Engineer: The target is a GRAM domain-containing protein from a Bacteroidales bacterium: MKIEMNPNEMVIKANDSSQVLNGSSIKGKLILTNQRLYFKASDNGKRHNDVEIMPDDIKEVMLFNNRILFSTGLNIVTDDGIENKFLVKNRNDWSEMIVRMC

The starting nanobody, numbered sequentially rather than by an antibody scheme: QVQLQESGGGLVQAGGSLRLSCAAAGRTDSIYFIGWFRQAPGKEREFVGTMAWSSSFTYYADSVKGRFIISRDNAKNTVYLQMNSLKPEDTAVYYCAASLTYTKREEEYAYWGQGTQVTVSS

Predicted structure:
Amino acid sequence: MKIEMNPNEMVIKANDSSQVLNGSSIKGKLILTNQRLYFKASDNGKRHNDVEIMPDDIKEVMLFNNRILFSTGLNIVTDDGIENKFLVKNRNDWSEMIVRMC
Amino acid sequence: QVQLQESGGGLVQAGGSLRLSCAAAGRTDSIYFIGWFRQAPGKEREFVGTMAWSSSFTYYADSVKGRFIISRDNAKNTVYLQMNSLKPEDTAVYYCAASLTYTKREEEYAYWGQGTQVTVSS
Repeated sequence: MKIEMNPNEMVIKANDSSQVLNGSSIKGKLILTNQRLYFKASDNGKRHNDVEIMPDDIKEVMLFNNRILFSTGLNIVTDDGIENKFLVKNRNDWSEMIVRMC
Repeated sequence: QVQLQESGGGLVQAGGSLRLSCAAAGRTDSIYFIGWFRQAPGKEREFVGTMAWSSSFTYYADSVKGRFIISRDNAKNTVYLQMNSLKPEDTAVYYCAASLTYTKREEEYAYWGQGTQVTVSS
């Protein structure tokens, strides 16, 4: 499933990903555009599992390790203190590209 | 714990060049970014540019893009700011800072050097 694009929005990077929640995970795609960071959940068409993060709201990107896919953890911390945790390959490249957008 | 020390500041004529150094010591394996910031008299400190500690990634403020180049010597744990085509408005105290996260936010840089003065005369 693709996301609905805003005017003049272009995809910069997209990879298979999972969002990590308390005791569970949701499969999907992590998508960076020239306008936003978007997690498109791939299960059952429930759009409320999608996550949209605006670059201006990002305080920092932190790395974490998980037990199954070691070295794939990427934590997007927003100014309100909310943590958005994802598992993605090449997480250092993701982190650098996200910071460039901020 | 990370310790940072800037050097290389001084007085230079407009159009000239200077190279600043930022030597890092301590737990340097925990550094993600080394950033350069500057503060002119009476102004807020502003971002100049950053370099990733473990890659060739760099990012610069628009005001210095094309004139300033950040590089790194891994053997010396040192990051450099090469400042070319200097203008009087580049006059400031220059700071290097280390972040233990991926960020452009000044407040998230945990470790700071003492600063080095750069003065560009017209």

How does it sit?

Analyst: Every structure and binding outcome here is a computer prediction, not a measurement. The binder's CDR3 runs along the target's strand from Lys59 to Leu63, reaching nearby aspartates and the terminal Cys102. CDR2 meets a target helix at Glu96 and Arg100, while CDR1 touches the target's Leu63 and Val99.

Engineer: The binder's Glu108, in CDR3, rests against the target's Lys59, near its Glu60. Is E108R expected to raise or lower affinity?

Analyst: It is expected to raise it. Arg108 keeps the Lys59 contact and forms a salt bridge with Glu60, probably turning repulsion into attraction. This variant becomes the current lead.

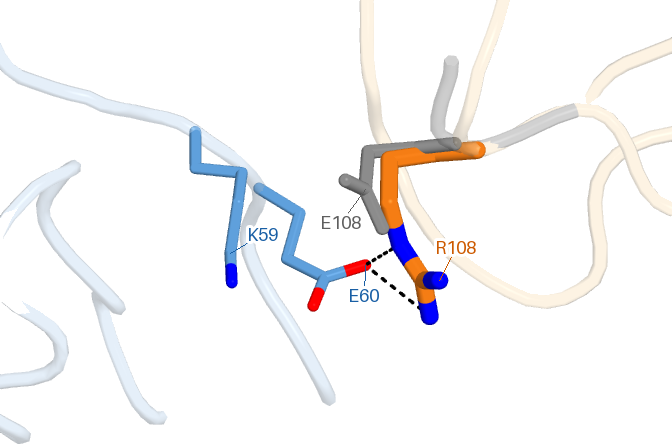
E108R beside the target's Lys59 and Glu60, with the old side chain gray, the new one orange and target residues blue. Each close-up shows one of several predicted models, with close polar atoms joined by dashes; a bond that most other predictions lack is treated as absent in the text.

Engineer: In CDR1, Asp29 has no steady contact and Phe33 lies against the target's Val99. Can D29S+F33M out-bind the current lead?

Analyst: Yes, in the prediction, and both mutations are kept. Neither new residue touches the target steadily. The binder's Phe57 picks up Val99, while its Lys104 loses a hydrogen bond to the target's Arg100 backbone. These shifts don't clearly explain the gain, and neither mutation can be credited alone.

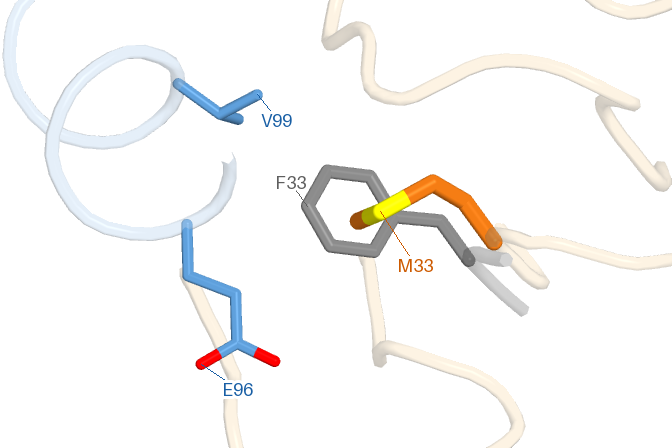
F33M with the target's Glu96 and Val99.

Engineer: In CDR2, Phe57 covers the target's Glu96, Val99 and Arg100, and Tyr59 also meets Arg100. Is F57L+Y59K predicted to bind more strongly?

Analyst: No, predicted binding is far weaker, with no reliable placement on the target. Losing both rings could strip the helix of cover, and lysine could repel Arg100.

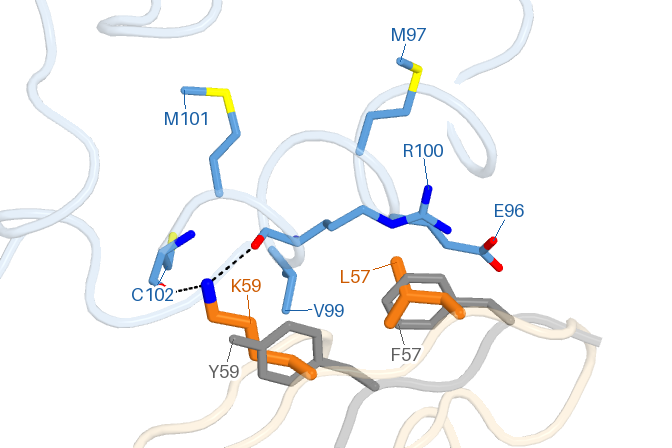
F57L+Y59K with the target's Glu96, Met97, Val99, Arg100, Met101 and Cys102.

Engineer: Is F57W, at that same helix contact, likely to strengthen binding?

Analyst: It is predicted to be about neutral, so Phe57 stays. Tryptophan keeps Val99 and Arg100, while the binder's Ala52 takes over Glu96. The binder's Lys104 regains its bond to Arg100 but stops packing against Cys102. A larger ring seems to fit without net benefit.

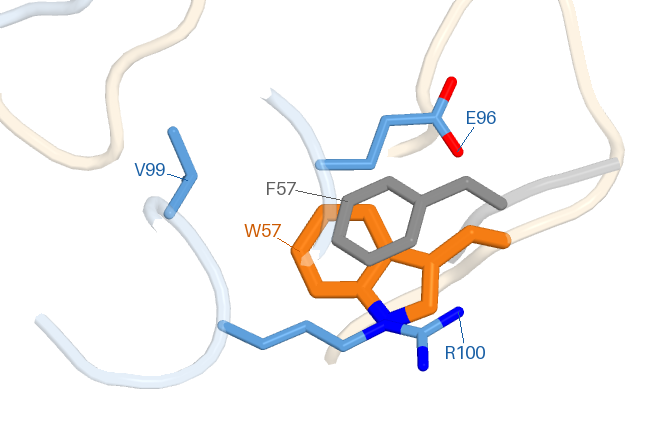
F57W with the target's Glu96, Val99 and Arg100.

Engineer: Tyr32, in CDR1, leans on the target's Leu63. Could Y32E boost binding?

Analyst: No, predicted binding stays level, and the current lead stands. Glutamate only grazes Leu63, suggesting that the ring's contact contributes little.

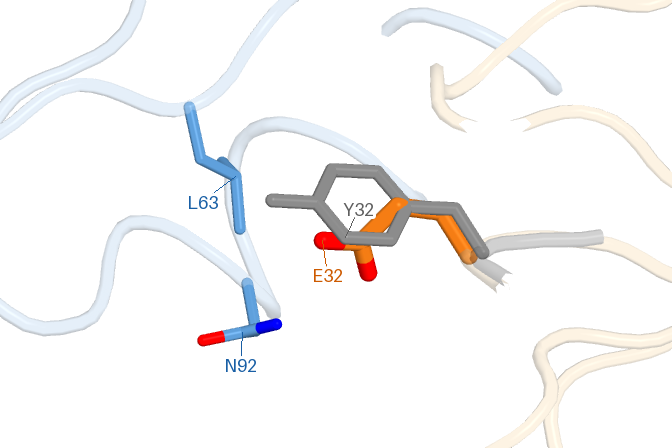
Y32E with the target's Leu63 and Asn92.

Engineer: Ala52, in CDR2, brushes the target's Glu96. Tyr102, in CDR3, pairs backbone to backbone with the target's Val61, packs against Val61, Leu63, Ser95 and Glu96, and hydrogen-bonds to Asn92. Is A52G+Y102V likely to make the binder stickier?

Analyst: No, it is predicted to be far less sticky, and no convincing pose emerges. Valine probably cannot span strand and helix as tyrosine does, though glycine's added flexibility may contribute.

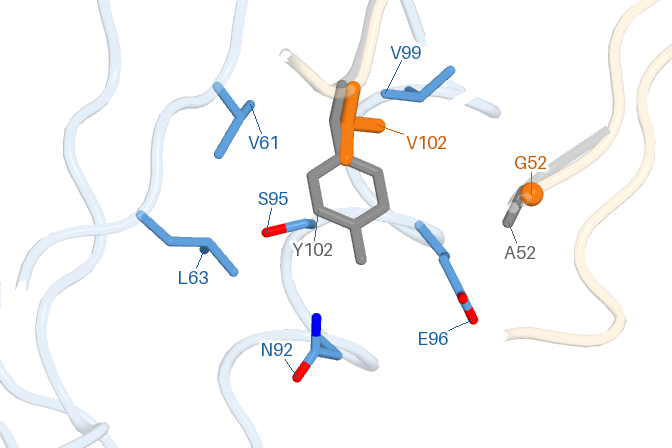
A52G+Y102V overlaid on the earlier pose, with the target's Val61, Leu63, Asn92, Ser95, Glu96 and Val99.

Engineer: Arg105, also in CDR3, hydrogen-bonds to the target's Asp56 and Ile58 backbone, lies along Lys59 and forms a salt bridge with Asp79. Which way is Y102S+R105E expected to move affinity?

Analyst: Sharply down, by prediction, leaving the binding mode uncertain. Serine gives up the ring's packing, and glutamate would bring negative charge to an acidic patch. Either could be responsible.

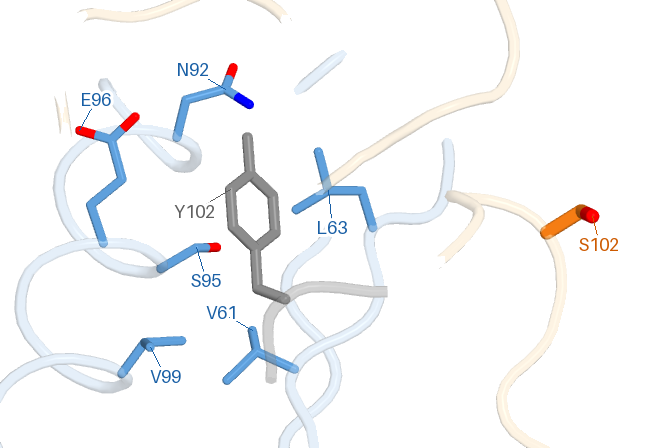
Y102S overlaid on the earlier pose, with the target's Val61, Leu63, Asn92, Ser95, Glu96 and Val99.

Engineer: The binder's Tyr32 still touches the target's Leu63, and its Tyr59 the target's Arg100. Can Y32D+Y59F beat the current lead?

Analyst: Yes, it is predicted to, and both carry forward. Asp32 hardly reaches Leu63, Phe59 keeps Arg100, and the binder's Phe57 slips off Val99. With glutamate neutral at 32, removing the hydroxyl at 59 is a plausible cause, but nothing isolates it.

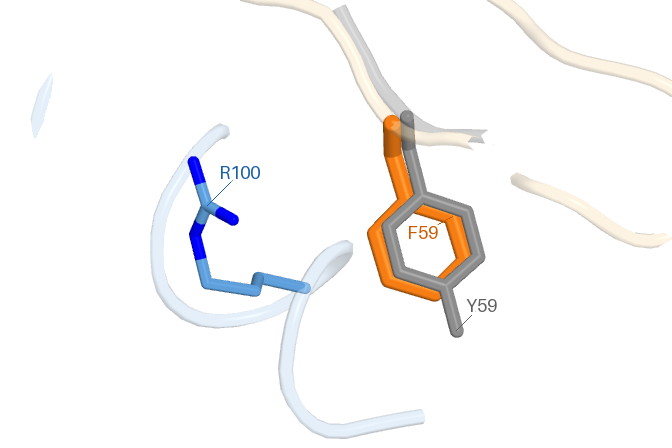
Y59F with the target's Arg100.

Engineer: The binder's Phe59 now rests on the target's Arg100. Is F59V predicted to bind more tightly?

Analyst: Yes, it appears tighter in the model and becomes the current lead. Valine leaves Arg100 and only skims the target's Val99, so added contact is no explanation. A compact, branched side chain may suit the binder's own strand.

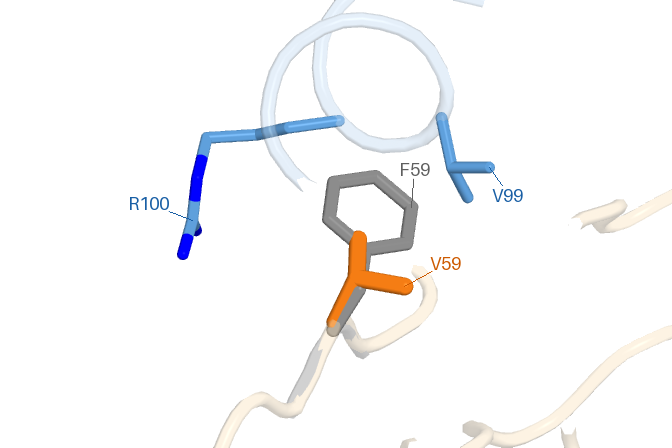
F59V with the target's Val99 and Arg100.

Engineer: Is V59N, at that light contact with the target's Val99, likely to strengthen binding?

Analyst: No, it is expected to weaken it greatly. Asparagine grazes Val99 and Arg100, too small a contact change to explain the drop. With phenylalanine and valine faring better, this position may prefer a nonpolar side chain.

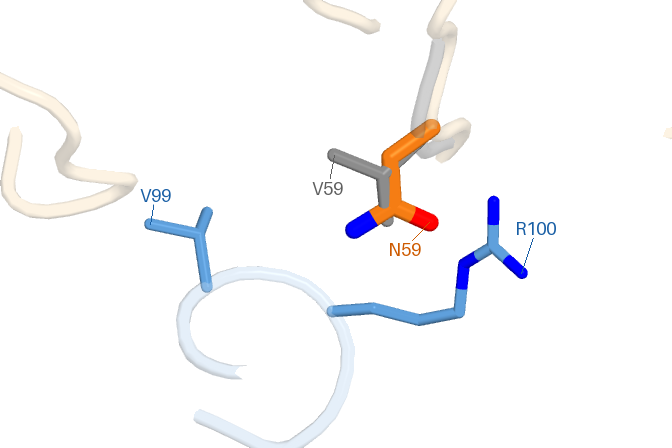
V59N with the target's Val99 and Arg100.

Engineer: The binder's Arg105 holds the target's Asp56, Ile58, Lys59 and Asp79. Could R105I boost binding?

Analyst: No, a large reduction is predicted. The binder takes a different pose, with Ile105 just brushing the target's Arg100. Isoleucine offers neither charge nor side-chain hydrogen bonds, which probably frees this part of the loop.

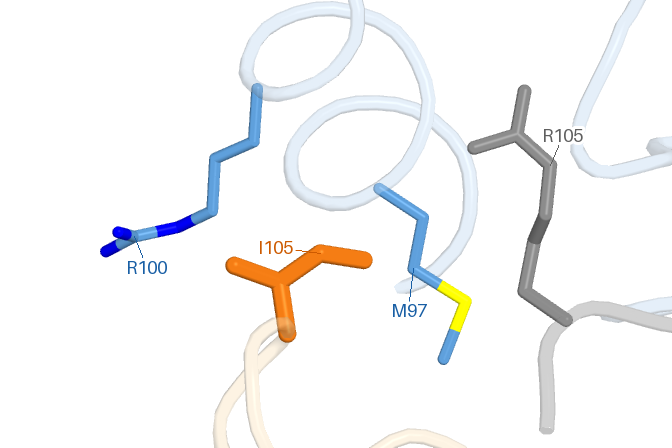
R105I with the earlier binder overlaid on the new pose, beside the target's Met97 and Arg100.

Engineer: Ser55, in CDR2, hydrogen-bonds to the target's Glu96. Is S55Y likely to be stickier?

Analyst: No, it is modelled as much less sticky. Tyr55 trades that bond for one to the target's Ser95 and packs against Asn92. Meanwhile the binder's Tyr102 loses Ser95 and Glu96, and its Lys104 stops packing against Cys102. The added bulk seems to crowd CDR3 away from the helix.

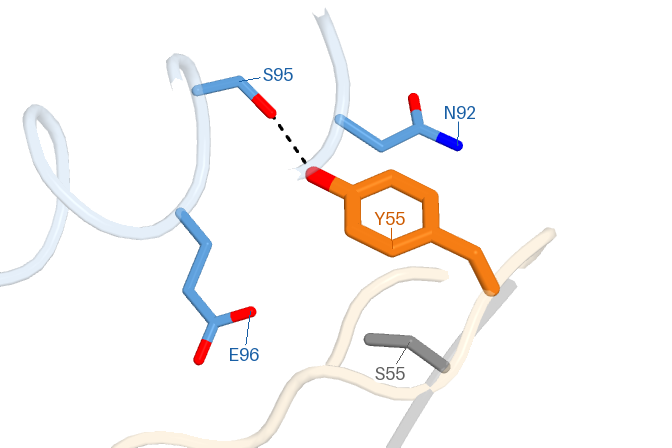
S55Y with the target's Asn92, Ser95 and Glu96.

Engineer: Back at the binder's Arg105 and its network around the target's Asp79, is R105L expected to enhance or reduce affinity?

Analyst: It is expected to reduce it greatly. The pose changes again, and Leu105 makes only a backbone hydrogen bond to the target's Arg100. As with isoleucine, a hydrocarbon apparently cannot replace arginine's polar contacts.

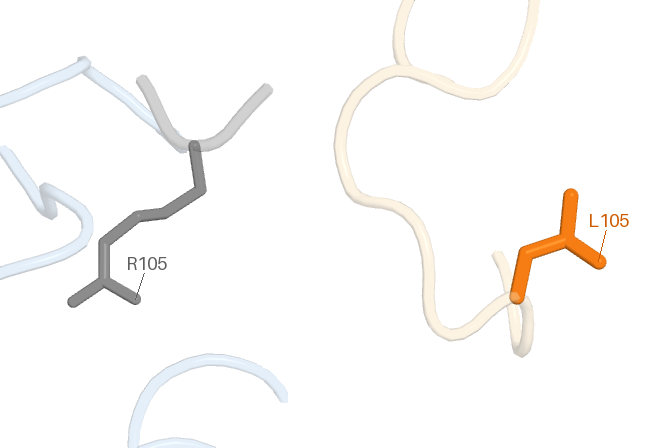
R105L with the earlier binder overlaid on the new pose.

Engineer: Thr101, in CDR3, hydrogen-bonds to the target's Glu60 and packs against Glu60 and Met62. Can T101V out-bind the current lead?

Analyst: No, it falls short in the prediction. Valine has nearly the same shape and keeps both packing contacts, so the lost hydrogen bond is the likely cost.

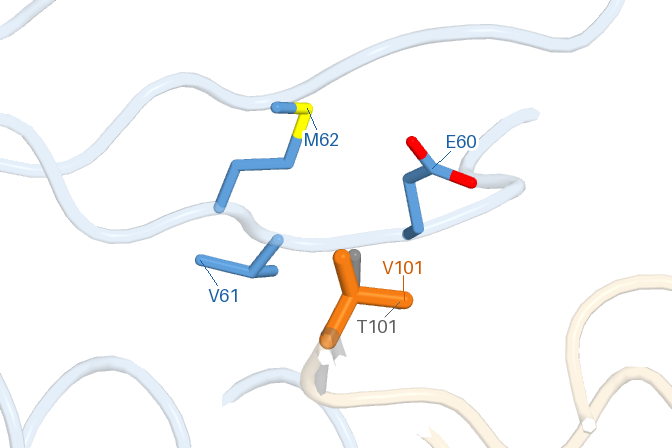
T101V with the target's Glu60, Val61 and Met62.

Engineer: The binder's Phe57 is again covering the target's Glu96, Val99 and Arg100, and its Arg105 holds the patch around Asp79. Is F57R+R105K predicted to bind more strongly?

Analyst: No, its computed binding is far weaker. Arg57 forms salt bridges with the target's Asp93 and Glu96 but loses the ring's packing, while the binder's Val59 gains Arg100. Lys105 keeps Lys59 and Asp79 but loses both backbone hydrogen bonds. The new charge pairs apparently cannot repay those losses.

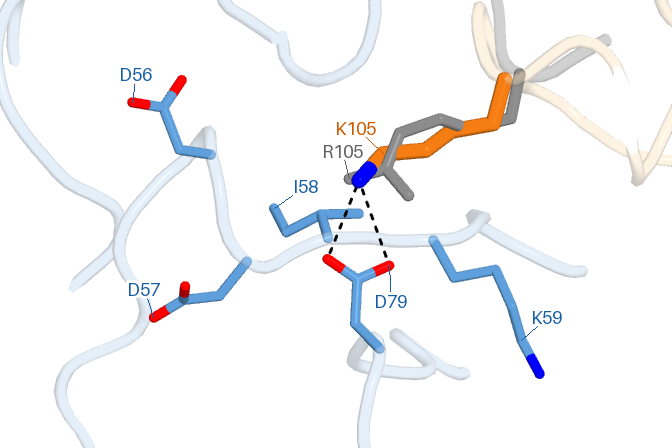
R105K with the target's Asp56, Asp57, Ile58, Lys59 and Asp79.

Engineer: The binder's Tyr102 bridges the target's strand at Val61 and helix at Glu96. Is Y102D likely to strengthen binding?

Analyst: No, it is predicted to weaken it severely, and no dependable pose remains. This single mutation isolates the position. Aspartate would leave the space unfilled and put negative charge near Glu96, and the losses with valine and serine also fit a need for the ring.

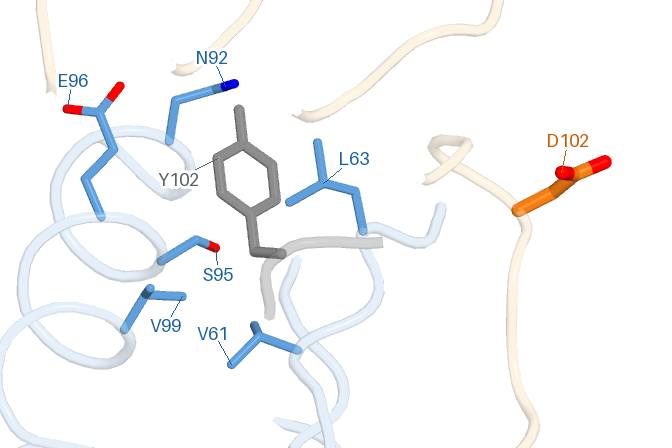
Y102D overlaid on the earlier pose, with the target's Val61, Leu63, Asn92, Ser95, Glu96 and Val99.

Engineer: Lys104, in CDR3, packs against the target's Val99 and Cys102 and hydrogen-bonds to the Cys102 backbone. With Arg105 beside it holding the acidic patch, could K104L+R105K boost binding?

Analyst: No, it is predicted to reduce binding. Leu104 keeps the packing without the hydrogen bond. Lys105 again retains the salt bridge but misses the Asp56 and Ile58 backbone. Both shed polar contacts, so the cost cannot be assigned to either.

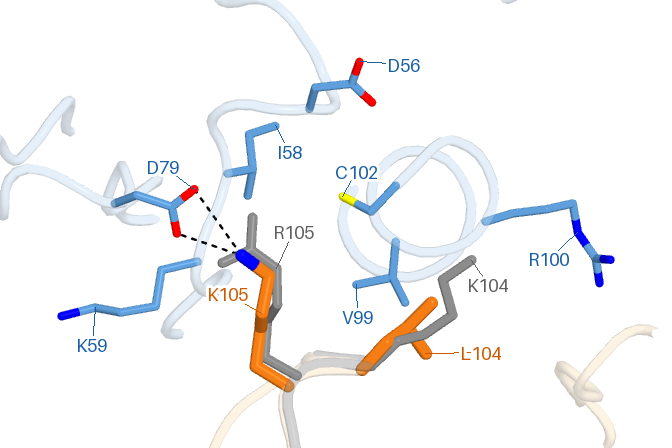
K104L+R105K with the target's Asp56, Ile58, Lys59, Asp79, Val99, Arg100 and Cys102.

Engineer: The binder's Ala52 now sits against the target's Glu96. Is A52V likely to make it stickier?

Analyst: No, it is expected to be less sticky. Valine scarcely touches Glu96, and the binder's Tyr102 loses that contact too, although its Met33 and Val59 gain the target's Val99 and Arg100, respectively. The extra bulk probably disturbs a close fit.

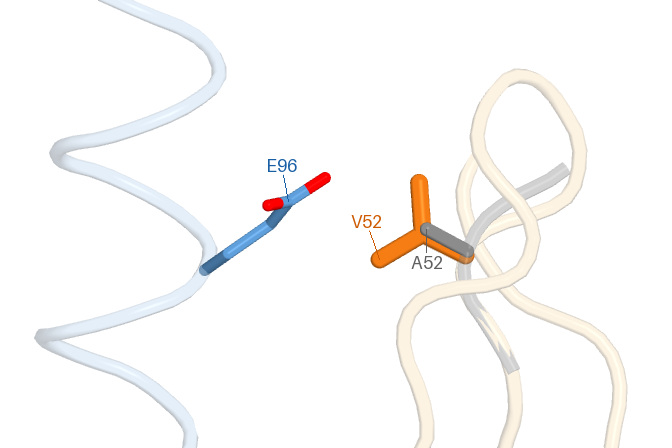
A52V with the target's Glu96.

Engineer: Which design comes out best?

Analyst: The one carrying D29S+Y32D+F33M+Y59V+E108R. It has a confidently modelled interface and is predicted to bind far better than the start: QVQLQESGGGLVQAGGSLRLSCAAAGRTSSIDMIGWFRQAPGKEREFVGTMAWSSSFTVYADSVKGRFIISRDNAKNTVYLQMNSLKPEDTAVYYCAASLTYTKREERYAYWGQGTQVTVSS

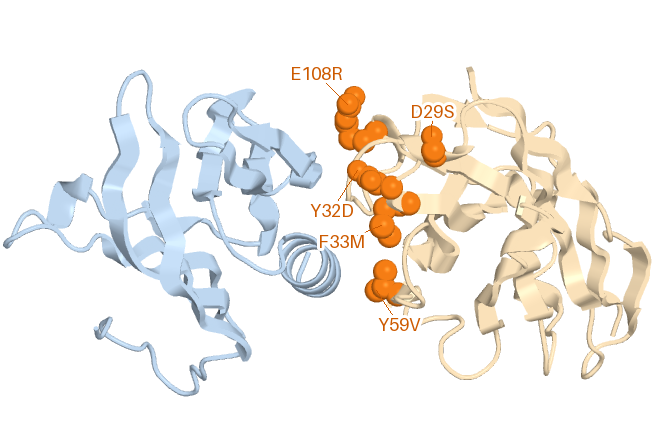
The final complex, with the target pale blue, the binder pale orange and side chains that differ from the start as orange spheres.

Engineer: What does this target want from a binder?

Analyst: The predictions favor a CDR3 running along the target's strand, with Tyr102 reaching across to the helix and Arg105 engaging both Asp79 and the nearby backbone. The target's Glu60 suits a hydroxyl at binder position 101 and a positive charge at 108. Thr103 and Lys104 add hydrogen bonds to the target's backbone, though neither is varied alone.

Against the helix, they favor an aromatic ring at binder position 57, small residues at 52 and 55, and a compact nonpolar one at 59. CDR1 seems tolerant. They disfavor small replacements for Tyr102, hydrophobic ones for Arg105, asparagine at 59, extra bulk near the target's Glu96, and keeping a contact's shape or charge while giving up its hydrogen bonds.